# Substitutions in a minibinder designed against oxalate decarboxylase OxdC

The target is oxalate decarboxylase OxdC from Planctomycetota.

Target sequence: MSEYFVDKSGCKAQEIFPGIQIRTAAAQKMMLSWVDCEPGAIVELHSHPHEQVGVVIGGRARFIIGDEERVLQPGDLYRIPGGVPHKVIALDDGAQALDIFYPIREEYL

Starting binder sequence: NLAGRSSEEQLRYLLMMRIALKNTRRQLEAMLAKGLSSEERRRYYEDQMRWVEEQQRETRAAMEEWRRRN

Predicted starting complex, target first:
């Protein structure tokens, strides 16, 4: 097991919403989270104090962040300041994303 | 941040925040009701709940101010 390199397959999968699976790895202050979304799956509207940044790495999803909305595709970036309400809807091809949280979201350990 | 937004846009954001916080609070309450097995995890969820309650209070106050102006 590597101290510095993280294998996605070695991370515990957690279903956080129907059709939304995450795999996480914590560093000292920040958390990586791979997100795999089935077609049509929804990350329901919610808010948390943790700052979140990320990138879509596969498929497409509609991101609603605060009062803005956009369909994102692979390579597209997003940033969600702490407290900003957000929702994500995976489209027909599903979606994959990599999120980074600061501080660590302990509920996802 | 609502600065520079129309009165209608401001209200939509506040209503969105109210829904988001209600969903988040419901999830936190369910976790606390299960009787968490460690004090560290209990403290974490209680801190998250305190944050949600503060945000709900601020959102409610902002909606009251919006109503006074409109």

All structures and outcomes here are computed predictions, and none reflects a measured affinity.

## 1. W51M

Binder Trp51, in helix 2, rests against target Ser47, His48, Pro49 and Gly83. W51M ranks far lower than the starting design, which remains the running best. The variant cannot be placed reliably on the target, suggesting that a flexible methionine is no substitute for the broad indole ring.

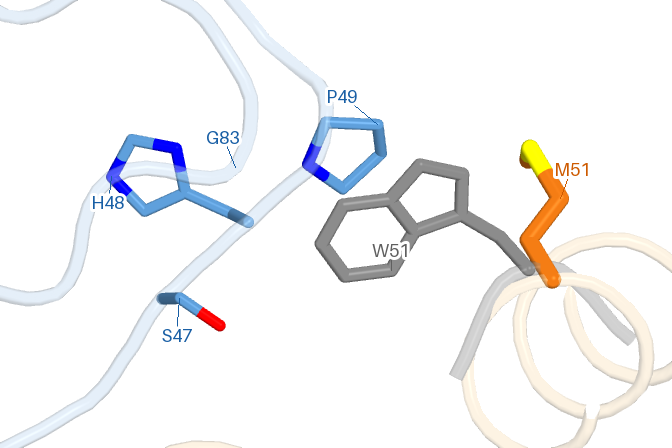
W51M beside target Ser47, His48, Pro49 and Gly83, with the old side chain gray, the new one orange and target residues blue. Here and below, any dashes link polar atoms that lie close in one sampled model; a bond that most other predictions lack is treated as absent in the text.

## 2. T24H

In helix 1, binder Thr24 hydrogen-bonds to the backbone of target Ser47. T24H is expected to hurt and is not kept. Histidine lies against target Ser47 and His48, and binder Ala20 gains contact with that serine, but the hydrogen bond disappears. The extra packing probably fails to repay its loss.

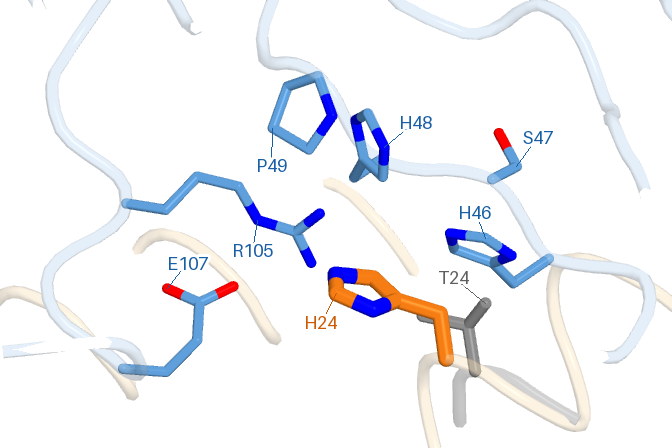
T24H near target His46, Ser47, His48 and Pro49.

## 3. Y44F

Binder Tyr44, in helix 2, contacts target Glu106 and Glu107 and hydrogen-bonds to target His50, Glu107 and the Glu106 backbone. Y44F ranks lower than the running best and is dropped. Its binding arrangement is uncertain, but because phenylalanine lacks only the hydroxyl, the hydrogen bonds of that group are the likely loss.

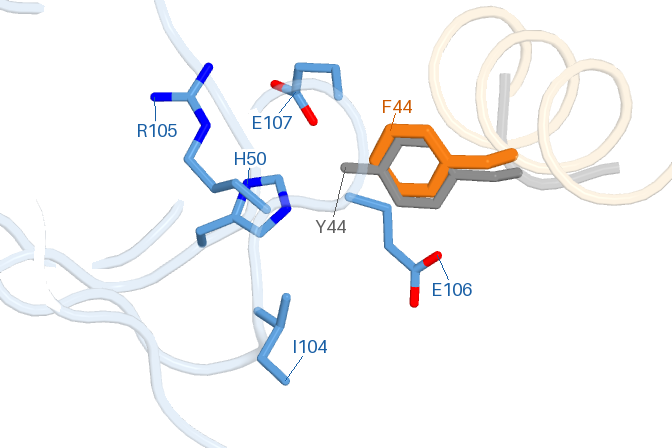
Y44F among target His50, Ile104, Arg105, Glu106 and Glu107.

## 4. E40R

Binder Glu40, in helix 2, sits close to another negative side chain, target Glu106. E40R is predicted to be advantageous and becomes the running best. Arginine forms a salt bridge with Glu106, presumably turning repulsion into attraction.

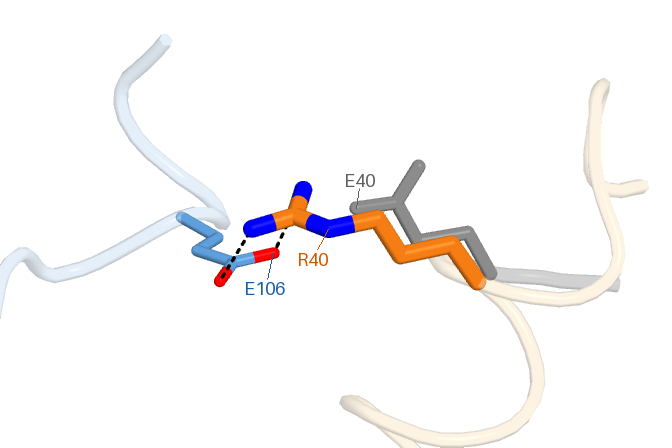
E40R opposite target Glu106.

## 5. Q27W/R40K

In the running best, binder Gln27 in helix 1 touches target Phe17, while binder Arg40 pairs with target Glu106. Q27W/R40K is predicted to be very damaging, so neither substitution is kept. Tryptophan lies against target Glu107, and the shorter lysine only grazes Glu106. The lost salt bridge, the bulky ring or both could be responsible.

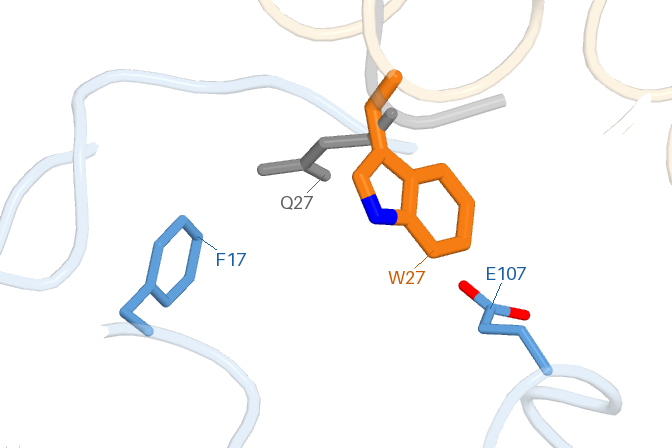
Q27W with target Phe17 and Glu107.

## 6. R5H/T24S

Binder Arg5, in a loop, forms a salt bridge with target Asp67, and binder Thr24 bonds to the target Ser47 backbone. R5H/T24S ranks about level with the running best, which stays unchanged. Histidine hydrogen-bonds to Asp67 and serine preserves the backbone bond, so the survival of polar contacts may explain the tolerance.

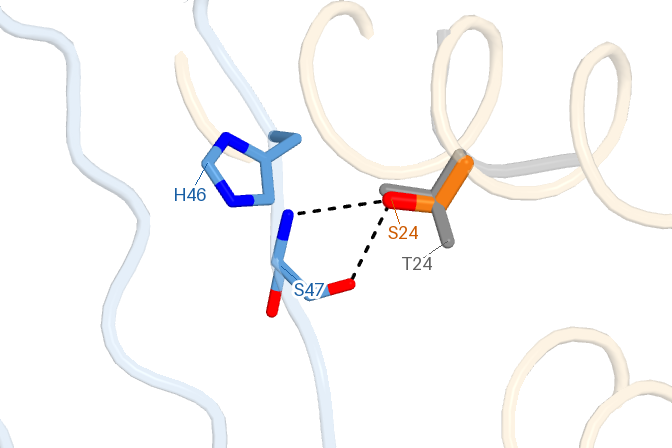
T24S beside target His46 and Ser47.

## 7. W51S

Binder Trp51 covers the target loop surface formed by Ser47, His48, Pro49 and Gly83. W51S is expected to hurt greatly and is discarded. As with methionine, no dependable model of the complex emerges. Together, the two variants suggest that this patch needs a large, flat side chain.

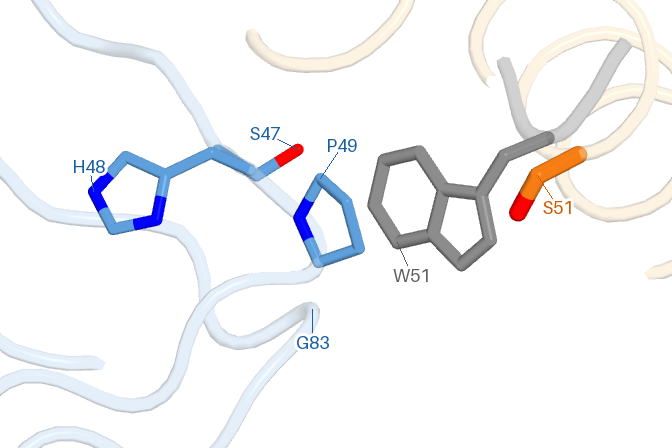
W51S facing target Ser47, His48, Pro49 and Gly83.

## 8. T24S

On its own, T24S removes a methyl group from binder Thr24, the hydrogen-bond partner of the target Ser47 backbone. The substitution is predicted to be tolerated, with no clear gain, and is not carried forward. Serine makes the same bond, implying that the methyl contributes little.

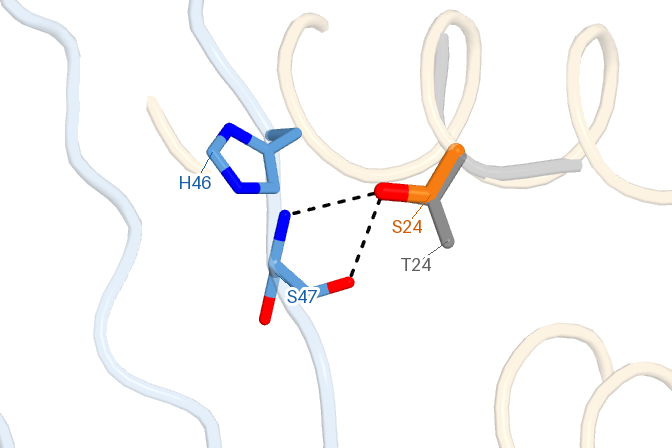
T24S next to target His46 and Ser47.

## 9. Y13S/Y44F

Binder Tyr13, in helix 1, lies over target Gly66 and Pro85, while binder Tyr44 hydrogen-bonds to target His50, Glu107 and the Glu106 backbone. Y13S/Y44F ranks far lower and is rejected. Serine has no lasting contact with the target, and phenylalanine retains only packing against Glu106. Y44F alone is unfavorable in the starting design; losing the Tyr13 ring may add to the cost, although that substitution is not tested separately.

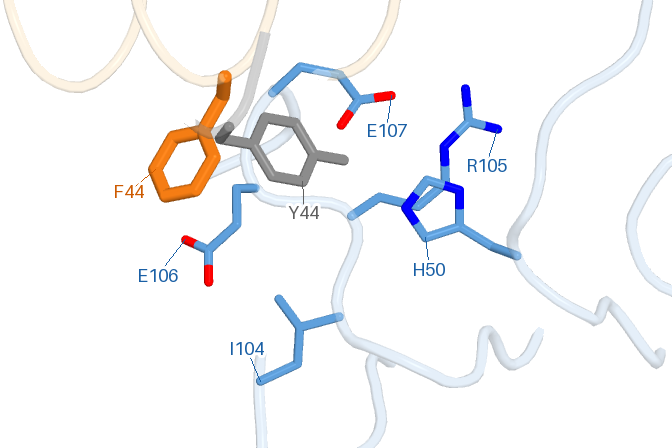
Y44F near target His50, Glu106 and Glu107.

## 10. M17A/I19E

In helix 1, binder Met17 contacts target Pro85 and binder Ile19 contacts target Leu45. M17A/I19E ranks higher, and both substitutions join E40R in the running best. Alanine scarcely reaches Pro85, glutamate still leans on Leu45, and binder Gln27 gains a hydrogen bond to target Glu44. Glutamate may suit a partly exposed site, packing through its methylene groups while its charge faces water. The contacts do not clearly explain the gain, however, and neither substitution can be credited alone.

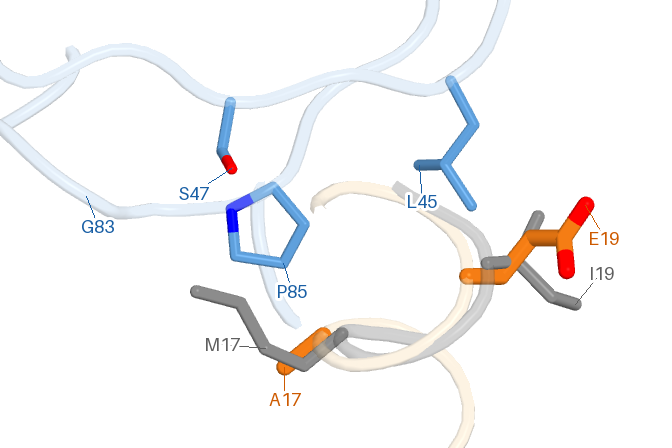
M17A/I19E with target Leu45, Ser47, Gly83 and Pro85.

## 11. M16V/E19G

Binder Met16, in helix 1, spans target Leu45, Gly66 and Pro85, and binder Glu19 touches the same leucine. M16V/E19G is predicted to be severely damaging and is not adopted. The variant has no trustworthy placement on the target. Valine has less reach than methionine, glycine has no side chain, and both are poorer helix formers, so packing and helix stability may each suffer.

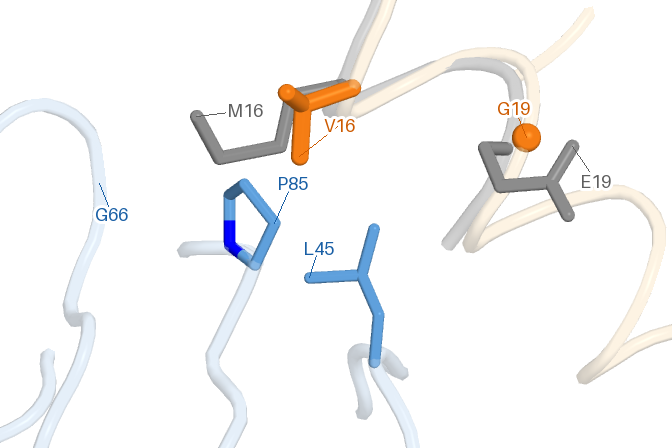
M16V/E19G laid onto the earlier design's pose, beside target Leu45, Gly66 and Pro85.

## 12. R5V

R5V removes the charge through which binder Arg5 pairs with target Asp67. The predicted effect is neutral, and the running best keeps its arginine. Valine makes no persistent target contact, which suggests that this loop salt bridge is dispensable, perhaps because water competes for both charges.

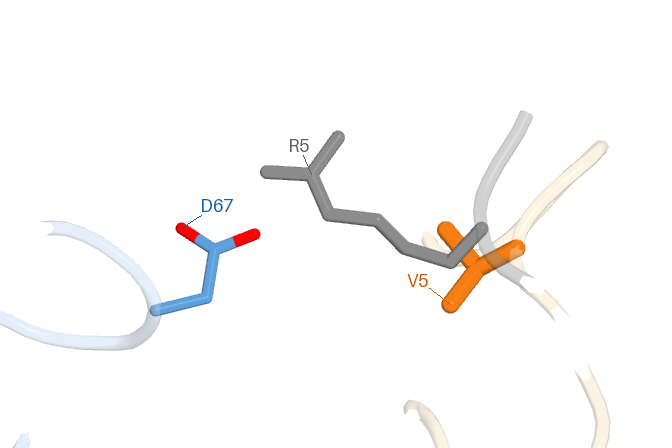
R5V near target Asp67.

## 13. L21M

Binder Leu21, in helix 1, makes only glancing contact with target Ser47. L21M is expected to hurt, and leucine stays. Methionine settles against Ser47, while binder Gln27 loses its hydrogen bond to target Glu44. A small shift in helix packing is possible, but the contacts leave the cause unclear.

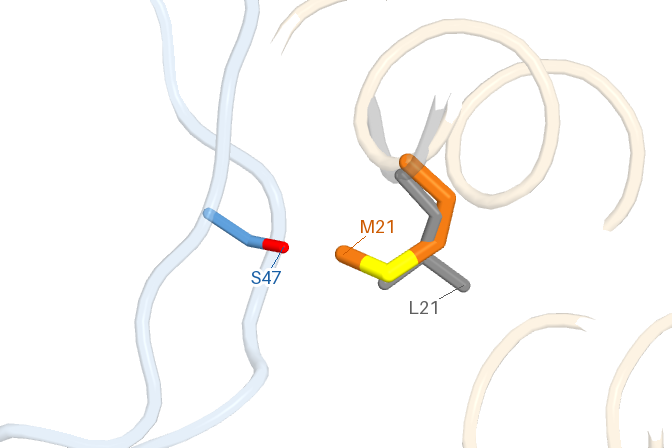
L21M beside target Ser47.

## 14. A20R

Binder Ala20, in helix 1, nestles against target Leu45, His46 and Pro85. With A20R, the design ranks far lower, so alanine is retained. No reliable bound arrangement is predicted. A long, charged side chain probably cannot fit where a methyl group lets the helix approach the target closely.

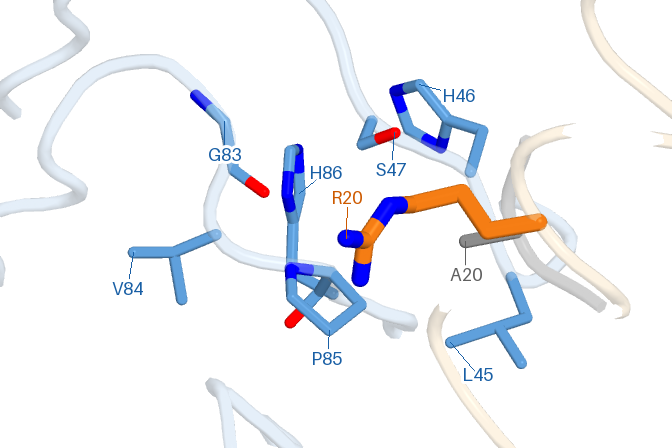
A20R laid onto the earlier design's pose, among target residues including Leu45, His46 and Pro85.

## 15. R41Y/Y45K

In helix 2, binder Arg41 hydrogen-bonds to the backbone of target Glu106, and binder Tyr45 rests on target Glu107. R41Y/Y45K is expected to hurt substantially and is set aside. The new tyrosine contacts both glutamates, and lysine keeps the Glu107 contact while adding a salt bridge. Binder Asn23 gains a hydrogen bond to target Glu44, and binder Tyr44 reaches target Arg105. Meanwhile, binder Gln27 loses its bond to target Glu44, and binder Gln48 leaves target Pro49. These losses, with that of the backbone bond, may outweigh the gains, but the two substitutions cannot be judged separately.

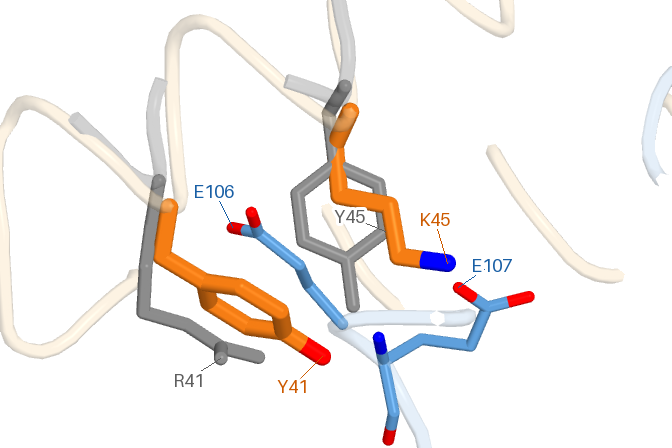
R41Y/Y45K opposite target Glu106 and Glu107.

## 16. T24D

T24D introduces a carboxylate where binder Thr24 hydrogen-bonds to the target Ser47 backbone. It is expected to help and enters the running best. Aspartate keeps the backbone bond, adds one to the Ser47 side chain, and fits against target His46 and Ser47. Elsewhere, binder Met16 loses contact with target Leu45, and binder Asn23 and Gln27 lose theirs with target Glu44. A short polar group that engages both backbone and side chain plausibly serves better than threonine or serine, which bond to the backbone alone, or histidine, which bonds to neither.

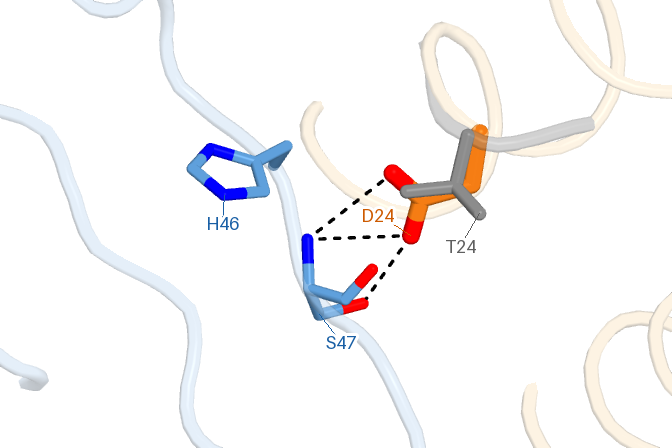
T24D beside target His46 and Ser47.

## The final design and what the target wants

The best design overall carries M17A/I19E/T24D/E40R. It ranks far higher than the start, and its interface is predicted with confidence.

Final binder sequence: NLAGRSSEEQLRYLLMAREALKNDRRQLEAMLAKGLSSERRRRYYEDQMRWVEEQQRETRAAMEEWRRRN

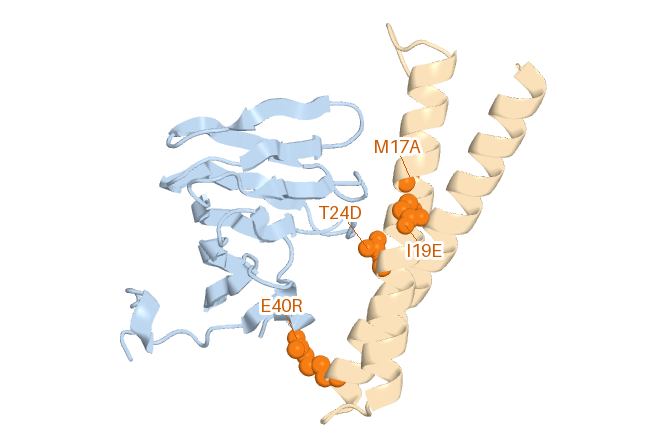
The final complex, with the target pale blue, the binder pale orange and side chains that differ from the start as orange spheres.

On binder helix 1, the predictions favor a small Ala20 against target Leu45, His46 and Pro85, and a short hydrogen-bonding residue at position 24, preferably aspartate, facing target Ser47. Large side chains at binder Tyr13 and Met16 cover target Gly66 and Pro85, although the evidence for keeping them comes from paired substitutions. Binder Ala17 and Glu19 are likewise favored only as a pair.

On binder helix 2, the predictions favor the broad ring of Trp51 over the target's Ser47–Pro49 loop, the Tyr44 hydroxyl near target His50 and Glu107, and Arg40 opposite target Glu106. Binder Arg41 and Tyr45 are preferred to the pair tried in their place, whereas loop position 5 is permissive.

The changes to avoid in the binder are a long, charged residue at position 20, histidine at 24, methionine at 21, a negative charge at 40, loss of the hydroxyl at 44 and a smaller, nonaromatic side chain at 51. Extra packing or a new salt bridge does not by itself ensure better predicted binding.